# Interface variants of a minibinder against inosine triphosphate pyrophosphatase

The starting design is a 65-residue minibinder that lays its third strand alongside a strand of its target, inosine triphosphate pyrophosphatase from Pentapetalae. All structures and outcomes here are model predictions, and none comes from an experiment.

Target sequence: MALLGARGSGLVLPKPVTFVTGNAKKLEEVRAILGSSIPFQSLRLDLPELQGEPEEISKEKAKLAALQVNGPVLVEDTCLCFNALKGLYNLLMAYEDKSAYALCSFSFSTGPSVEPITFLGKTPGKIVPARGPTDFGWDAMFQPDGYDQTYAEMPKEEKNRISHRSRALALVKSHFAEAGYTFQTNSL

Starting design: SPNIKIEKYTLKEAGMTIDAERQEDLDTGVVLWDIVARDDSNVNDEDDRNSAPVLQSFLAYLATL

Computed backbone of the complex, before any changes:
């Protein structure tokens, strides 16, 4: 133990990270973005609705999730924030493009009673009348700046290069690389 | 400003909580909206299919105010 203690003091996690979600589409995106670089499993939990800033919400969710899972957790909170709208004034103005941003907050904790670390990803864009498939939240209404397509119209790979979720997950990956976490496995 | 009228609206539907705050400048009549749509972590496939139309309908409703 002492020989590996200094490197092992970067924490040996007893099991894969639990990504807390009941949403299959978010899970699919997280898997595509993370690849095999971070071992994880998913679990649906009924966490309470919280009030506060997105960072505060995801941290509190992570604390609650870590207690229930009794292990390392990754928790996600997503919002679509409108930038001080003018012109919801009449029916014609209801169809104008609206400046907004999509915000993803991931919070990670290595276990119960461990203060979570939060990672924020933000993609500026605008809200438009829905275009493309409407099978994944508000993706059909969100058009990122610099694109002629909504998230729903974009190829999956292109969305995942620039999305709020991919930007937050890039920070998670950097943290795991720097922290040097290792994972205990039960090889057969 | 003391001449700003504030009204708040909340919709909880399709795995979202949408909070909207209407701010009217009583001197100019200019109206601003602060709107945030937050997703639940457990949004199922039906909620996902309904989220965009729900958001669109709610924005259309707010535009009548």
């Amino acid at each position: 133990m002492a020989l590996l203690g200094a490197r092992g003091s970067g924490l040996v996690l007893p099991k894969p990270v639990t990504f807390v979600t009941g949403n299959a589409k978010k899970l699919e995106e997280v898997r595509a973005i993370l690849g095999s670089s971070i071992p994880f499993q998913s679990l649906r939990l009924d966490l309470p609705e919280l009030q506060g800033e997105p960072e505060e919400i995801s941290k509190e969710k992570a604390k609650l999730a870590a207690l229930q899972v009794n292990g390392p957790v990754l928790v996600e909170d997503t919002c679509l924030c409108f930038n001080a709208l003018k012109g919801l004034y009449n029916l014609l103005m209801a169809y104008e493009d609206k400046s907004a941003y999509a915000l993803c907050s991931f919070s990670f904790s290595t276990g119960p009673s461990v203060e979570p670390i939060t990672f924020l990803g933000k993609t500026p864009g605008k809200i438009v009348p829905a275009r493309g498939p409407t099978d994944f939240g508000w993706d059909a209404m969100f058009q990122p700046d610099g694109y002629d397509q909504t998230y729903a119209e974009m190829p999956k790979e292109e969305k995942n290069r620039i999305s709020h979720r991919s930007r937050a997950l890039a920070l998670v990956k950097s943290h795991f690389a720097e922290a040097g976490y290792t994972f205990q496995t039960n090889s057969l | 400003s003391p001449n700003i009228k504030i009204e708040k609206y909340t919709l909880k539907e399709a795995g979202m909580t949408i909070d909207a705050e209407r701010q009217e400048d009583l001197d100019t009549g200019v109206v601003l909206w602060d709107i945030v749509a937050r997703d639940d972590s457990n949004v199922n496939d039906e909620d996902d299919r309904n989220s965009a139309p729900v958001l669109q309908s709610f924005l259309a409703y707010l535009a009548t105010l």

Binder W33, I35, A37 and D39 form backbone hydrogen bonds with target L85, F82, L80 and T78, respectively. The following loop reaches target G22 and N23, and the binder's first helix runs across target F136, G137, M141 and F82. Each mutant is built on the current lead, initially this design.

## L32M and D40E

L32M in the strand with D40E in the loop is predicted to weaken binding relative to the current lead. Methionine extends the contact with target K86 to A84 and L85. D40 only grazes target K26, whereas the longer glutamate approaches the like charge of target E49. Repulsion is plausible, but the changes are not separated, and neither is kept.

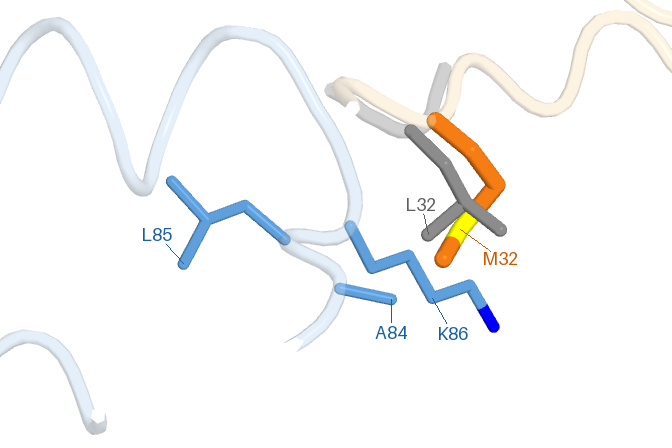
L32M beside target A84, L85 and K86, with the old side chain gray, the new one orange and target residues blue. Only one of the repeated predictions is pictured each time, with dashes for its possible hydrogen bonds; only those that persist from model to model count as bonds in the text.

## N44T

The loop change N44T reads as a large gain in predicted affinity. Neither side chain touches the target steadily, so the effect appears indirect. Binder N42 gains a hydrogen bond to target D46 and binder V43 a backbone bond with target G22, while binder D48 loses its bond to target N23. The β-branched threonine may favor a better-fitting loop shape. This mutant becomes the current lead.

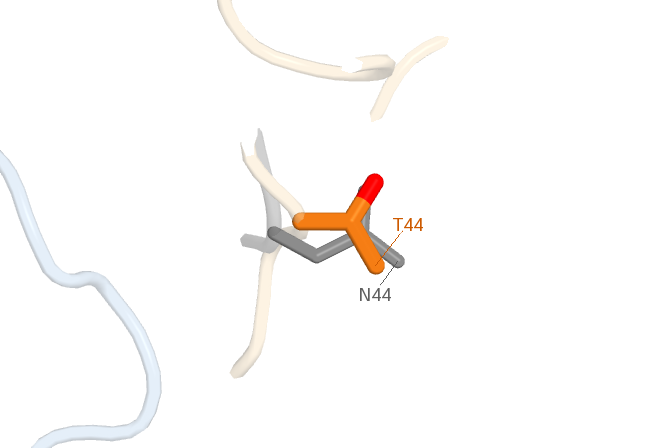
N44T, with no target residue close enough to be drawn.

## S41V

Computed binding after S41V is worse than that of the current lead. This loop serine hydrogen-bonds to target K61 and, through its backbone, to target G22. Valine instead rests against target L47, E49 and K61. Removing a hydroxyl beside charged side chains probably costs more than the nonpolar contact returns, and S41 stays.

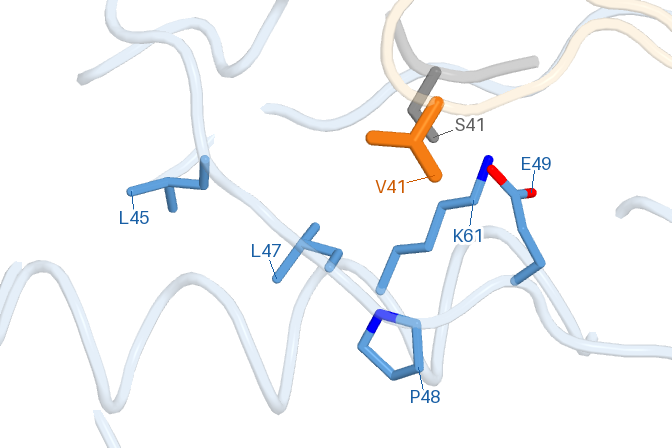
S41V among target L45, L47, P48, E49 and K61.

## S51A

The S51A mutant is expected to bind about as well as the current lead. Either residue at this helix position lies against target G137, suggesting that the hydroxyl is dispensable. Elsewhere, hydrogen bonds to target N23 appear while others to G22, K61 and W138 disappear. The lead is unchanged.

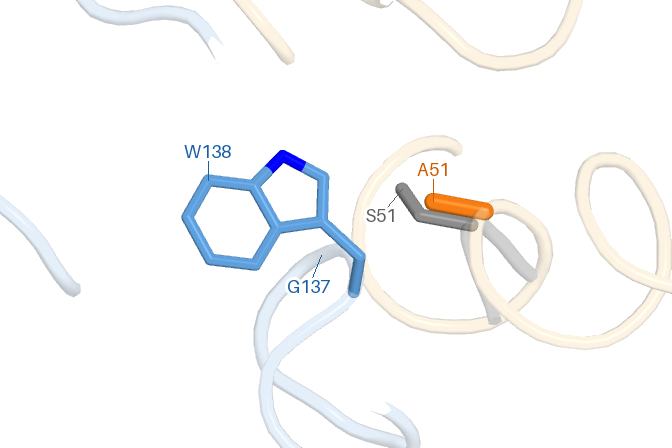
S51A next to target G137 and W138.

## V36A and A63Y

The predicted consequence of V36A with A63Y is weakened binding. In the strand, V36 covers target C79 and C81, which alanine scarcely reaches. In the helix, tyrosine trades alanine's contact with target L91 for one with Y89. Thinner strand packing could explain the loss, though either change may contribute. Both are dropped.

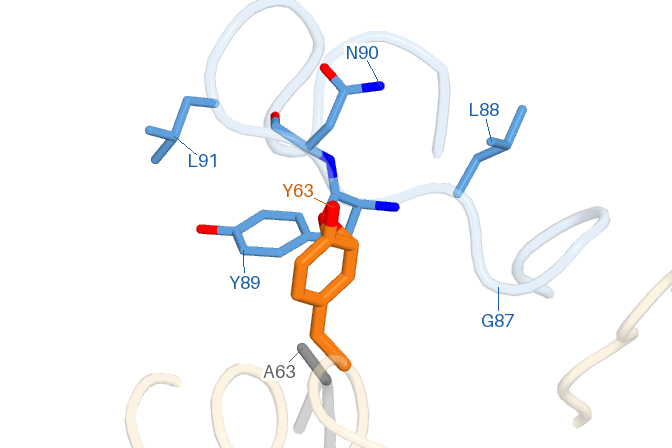
A63Y near target residues G87 through L91.

## I35E and L62Y

The expected effect of I35E with L62Y is that binding gets much weaker. In the lead, strand residue I35 meets target F82 through both backbone and side chain, while helix residue L62 just brushes target L91. The mutant cannot be placed reliably, so its contacts are unknown. A charge against the aromatic F82 is a reasonable but unproven cause. Neither change is kept.

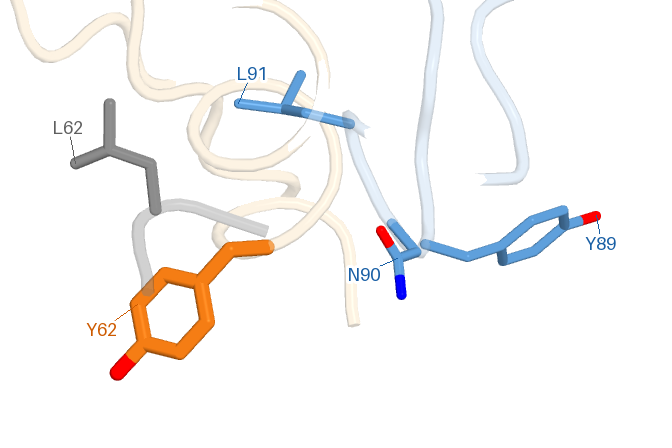
L62Y laid onto the earlier design's pose, near target Y89, N90 and L91.

## A52I

A52I leaves predicted binding essentially unchanged relative to the current lead. This helix alanine touches target M141 and makes a backbone bond with target G137. Isoleucine lacks that bond but spreads over target T134, W138, A140 and M141, while binder D39 loses its bond to W138. Gains and losses may cancel, and A52 stays.

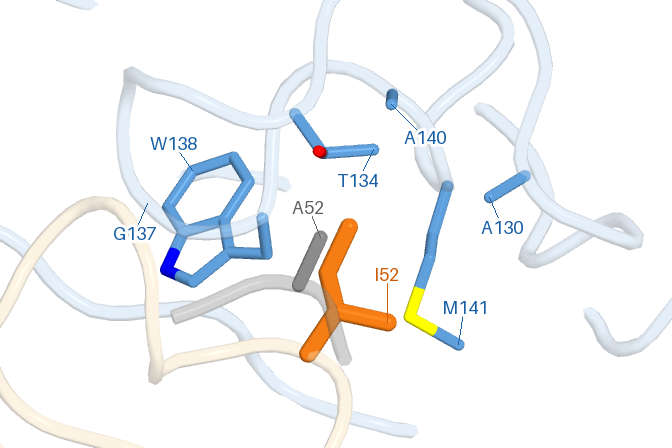
A52I among target A130, T134, G137, W138, A140 and M141.

## D48T and A52L

The helix changes D48T and A52L probably make no real difference to computed affinity. Threonine retains aspartate's contact with target F136 and its backbone bond with G137, exchanging a further bond to G137 for one to target N23. Leucine keeps target M141 and adds T134, but loses alanine's backbone bond. The pair seems tolerated but is not adopted.

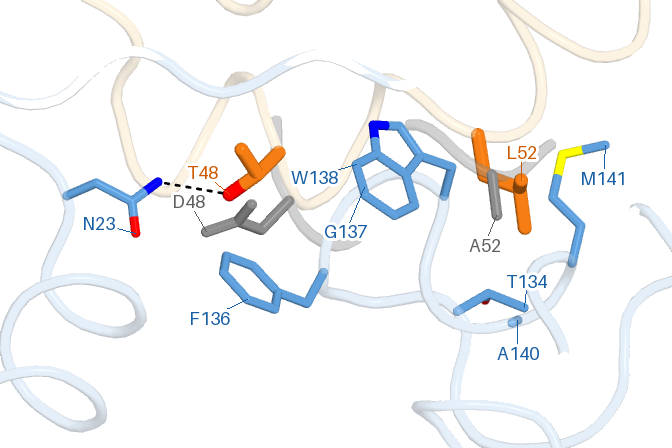
D48T and A52L with target residues including N23, T134, F136, G137 and M141.

## A37S and D48H

Modelled binding after A37S and D48H is on par with that of the current lead. Serine preserves the strand's bond to target L80, which needs only backbone atoms. In the helix, histidine stays on target F136 and G137, bonds to N23 and reaches K25 and D135, while binder R49 leaves D135. Position 48 apparently needs no negative charge. The lead stands.

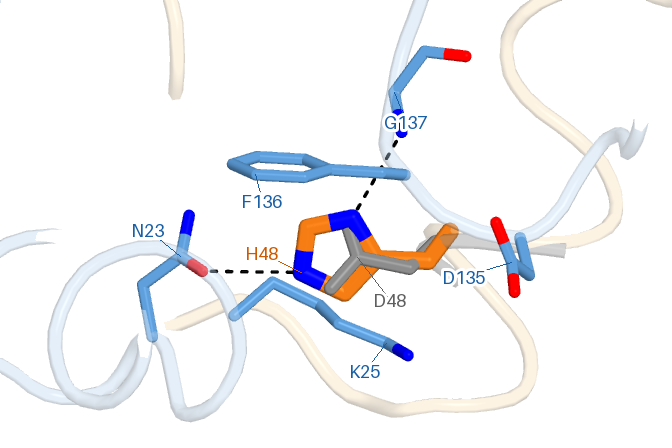
D48H beside target N23, K25, D135, F136 and G137.

## Q56F and L59V

The mutant carrying Q56F and L59V is predicted to bind far less avidly than the current lead. In the lead's helix, Q56 lies against target M141 and L59 against target F82. No dependable pose emerges for the mutant. Phenylalanine might crowd its site, or the shorter, less helix-friendly valine might uncover F82, but both ideas are conjecture. The pair is dropped.

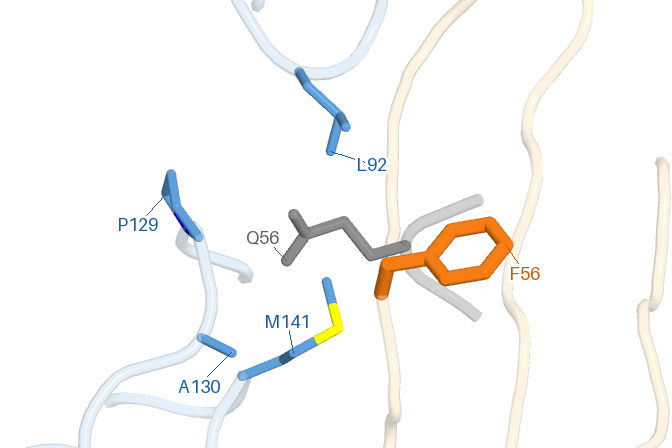
Q56F laid onto the earlier design's pose, near target L92, P129, A130 and M141.

## A52I and L59F

The computed consequence of A52I with L59F is preserved binding. Isoleucine again widens the helix contact around target M141, and phenylalanine keeps leucine's contact with target F82 while adding L91 and L92. Binder D39 and N42 lose hydrogen bonds to target W138 and G22, respectively, perhaps offsetting the added nonpolar surface. Neither change is carried forward.

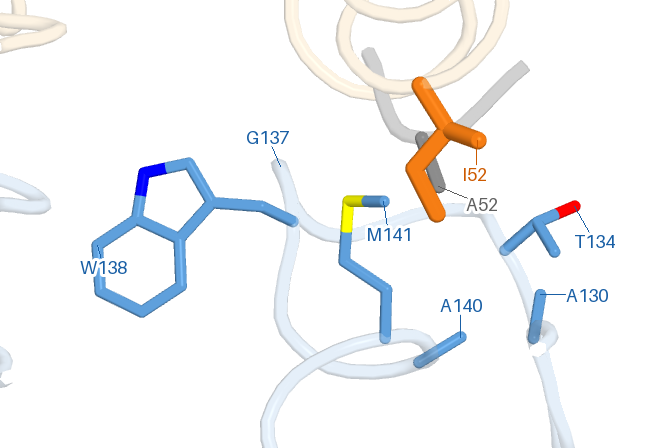
A52I with target A130, T134, G137, W138, A140 and M141.

## A52S

With A52S, binding is expected to get neither stronger nor weaker. Serine retains alanine's contacts, touches target T134 and adds a hydrogen bond to the backbone of target G137, while binder N42 leaves target G22. This helix position seems to accept small polar and larger nonpolar residues alike. Alanine stays.

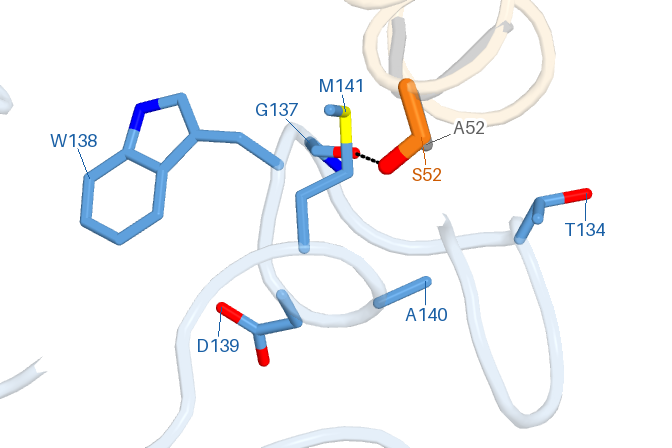
A52S near target T134 and residues G137 through M141.

## L32M and R38K

The strand changes L32M and R38K weaken predicted binding relative to the current lead. Arginine forms salt bridges with target E49 and D77 and lies along I57 and C79, whereas lysine retains only I57. Position 32 shifts from target K86 to L85. Arginine's broad guanidinium group may bridge the acids better, but L32M also appears in an earlier losing pair and could contribute. Neither is kept.

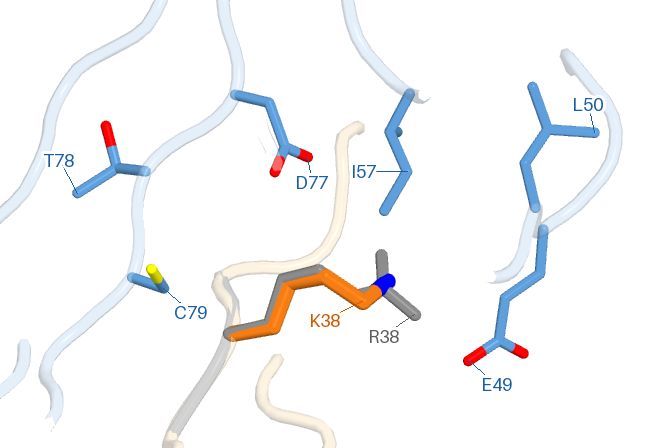
R38K among target E49, L50, I57, D77, T78 and C79.

## A37V and S51A

A37V with S51A reads as a gain in predicted affinity. Valine keeps the backbone bond with target L80 and adds side-chain contact with it, while helix position 51 still meets target G137. Because S51A alone is neutral on the same lead, the gain probably comes from valine, which suits both a strand and a nonpolar neighbor. This mutant, with both changes, becomes the current lead.

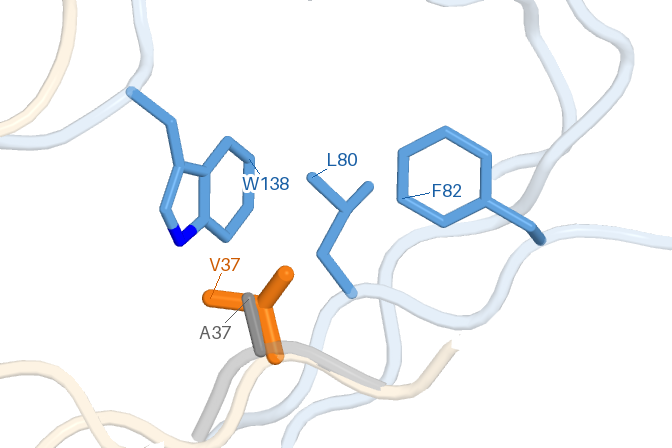
A37V beside target L80, F82 and W138.

## A51E

Computed binding after A51E is worse than that of the current lead. Glutamate still touches target G137, but binder D39 loses packing against target K26 and T78, and binder S41 loses its backbone bond with target G22. A long, charged side chain may disturb the seating of a helix where serine and alanine both fit. A51 stays.

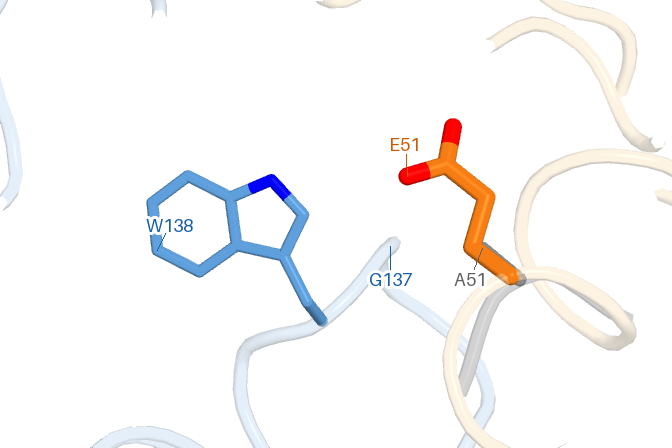
A51E next to target G137 and W138.

## N42Y and L55I

The mutant with N42Y and L55I is expected to bind less avidly than the current lead. In the loop, tyrosine stays against target G22 and R44 but forfeits asparagine's hydrogen bonds to G22, L45 and D46. In the helix, isoleucine keeps target M141 and adds W138. The lost polar network is the likelier cause, although neither change is isolated. Both are dropped.

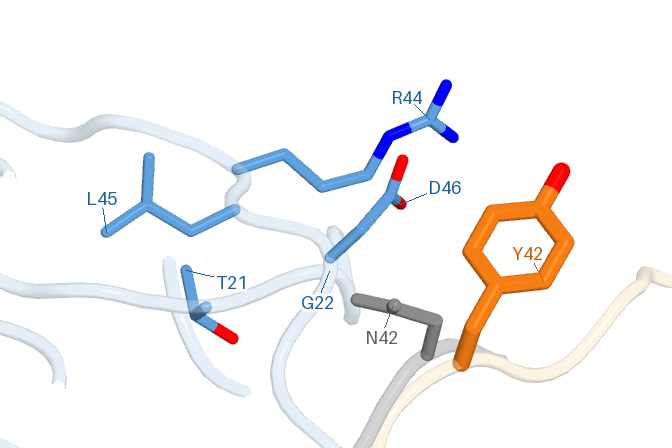
N42Y among target T21, G22, R44, L45 and D46.

## L32V

The modelled effect of L32V is that binding gets neither stronger nor weaker. Valine keeps this strand position's contact with target K86 and adds A84, while binder S41 loses its backbone bond with target G22. The shorter side chain appears sufficient but offers no advantage, so L32 stays.

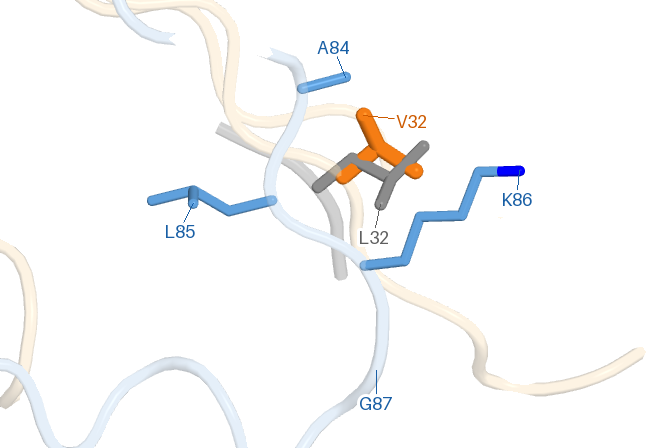
L32V beside target A84, L85, K86 and G87.

## The design with A37V, N44T and S51A

The best design of the series carries A37V, N44T and S51A. It is predicted to bind far better than the start, and its interface is modelled with confidence.

Final design: SPNIKIEKYTLKEAGMTIDAERQEDLDTGVVLWDIVVRDDSNVTDEDDRNAAPVLQSFLAYLATL

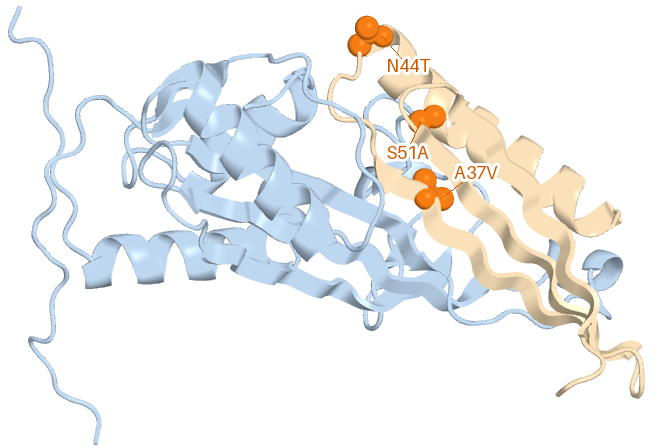
The final complex, with the target pale blue, the binder pale orange and the side chains that differ from the start as orange spheres.

## What the predictions favor

The predictions favor a binder strand whose backbone pairs with target T78, L80, F82 and L85. Branched nonpolar side chains suit it, with binder I35 against target F82, V36 against C79 and V37 against L80. Arginine appears preferable at binder position 38, on evidence from a paired change.

In the loop, the favored residues are compact and polar: binder S41 for target E49 and K61, and binder N42 for target G22, L45 and D46. Threonine at binder position 44 gives the largest predicted gain, apparently by shaping this loop.

Along the helix, the predictions favor a small residue at binder position 51, facing target G137, and nonpolar residues at 55 and 59, covering target M141 and F82. Binder positions 48 and 52 tolerate varied chemistry, and extra contacts there bring no clear benefit.

The clearest things to avoid in the binder are valine at 41 and glutamate at 51, each unfavorable alone. The largest predicted losses come from I35E with L62Y and from Q56F with L59V. Paired changes also caution against shrinking V36, lengthening D40 toward target E49 or removing the hydrogen bonds of N42, although the individual costs remain unresolved.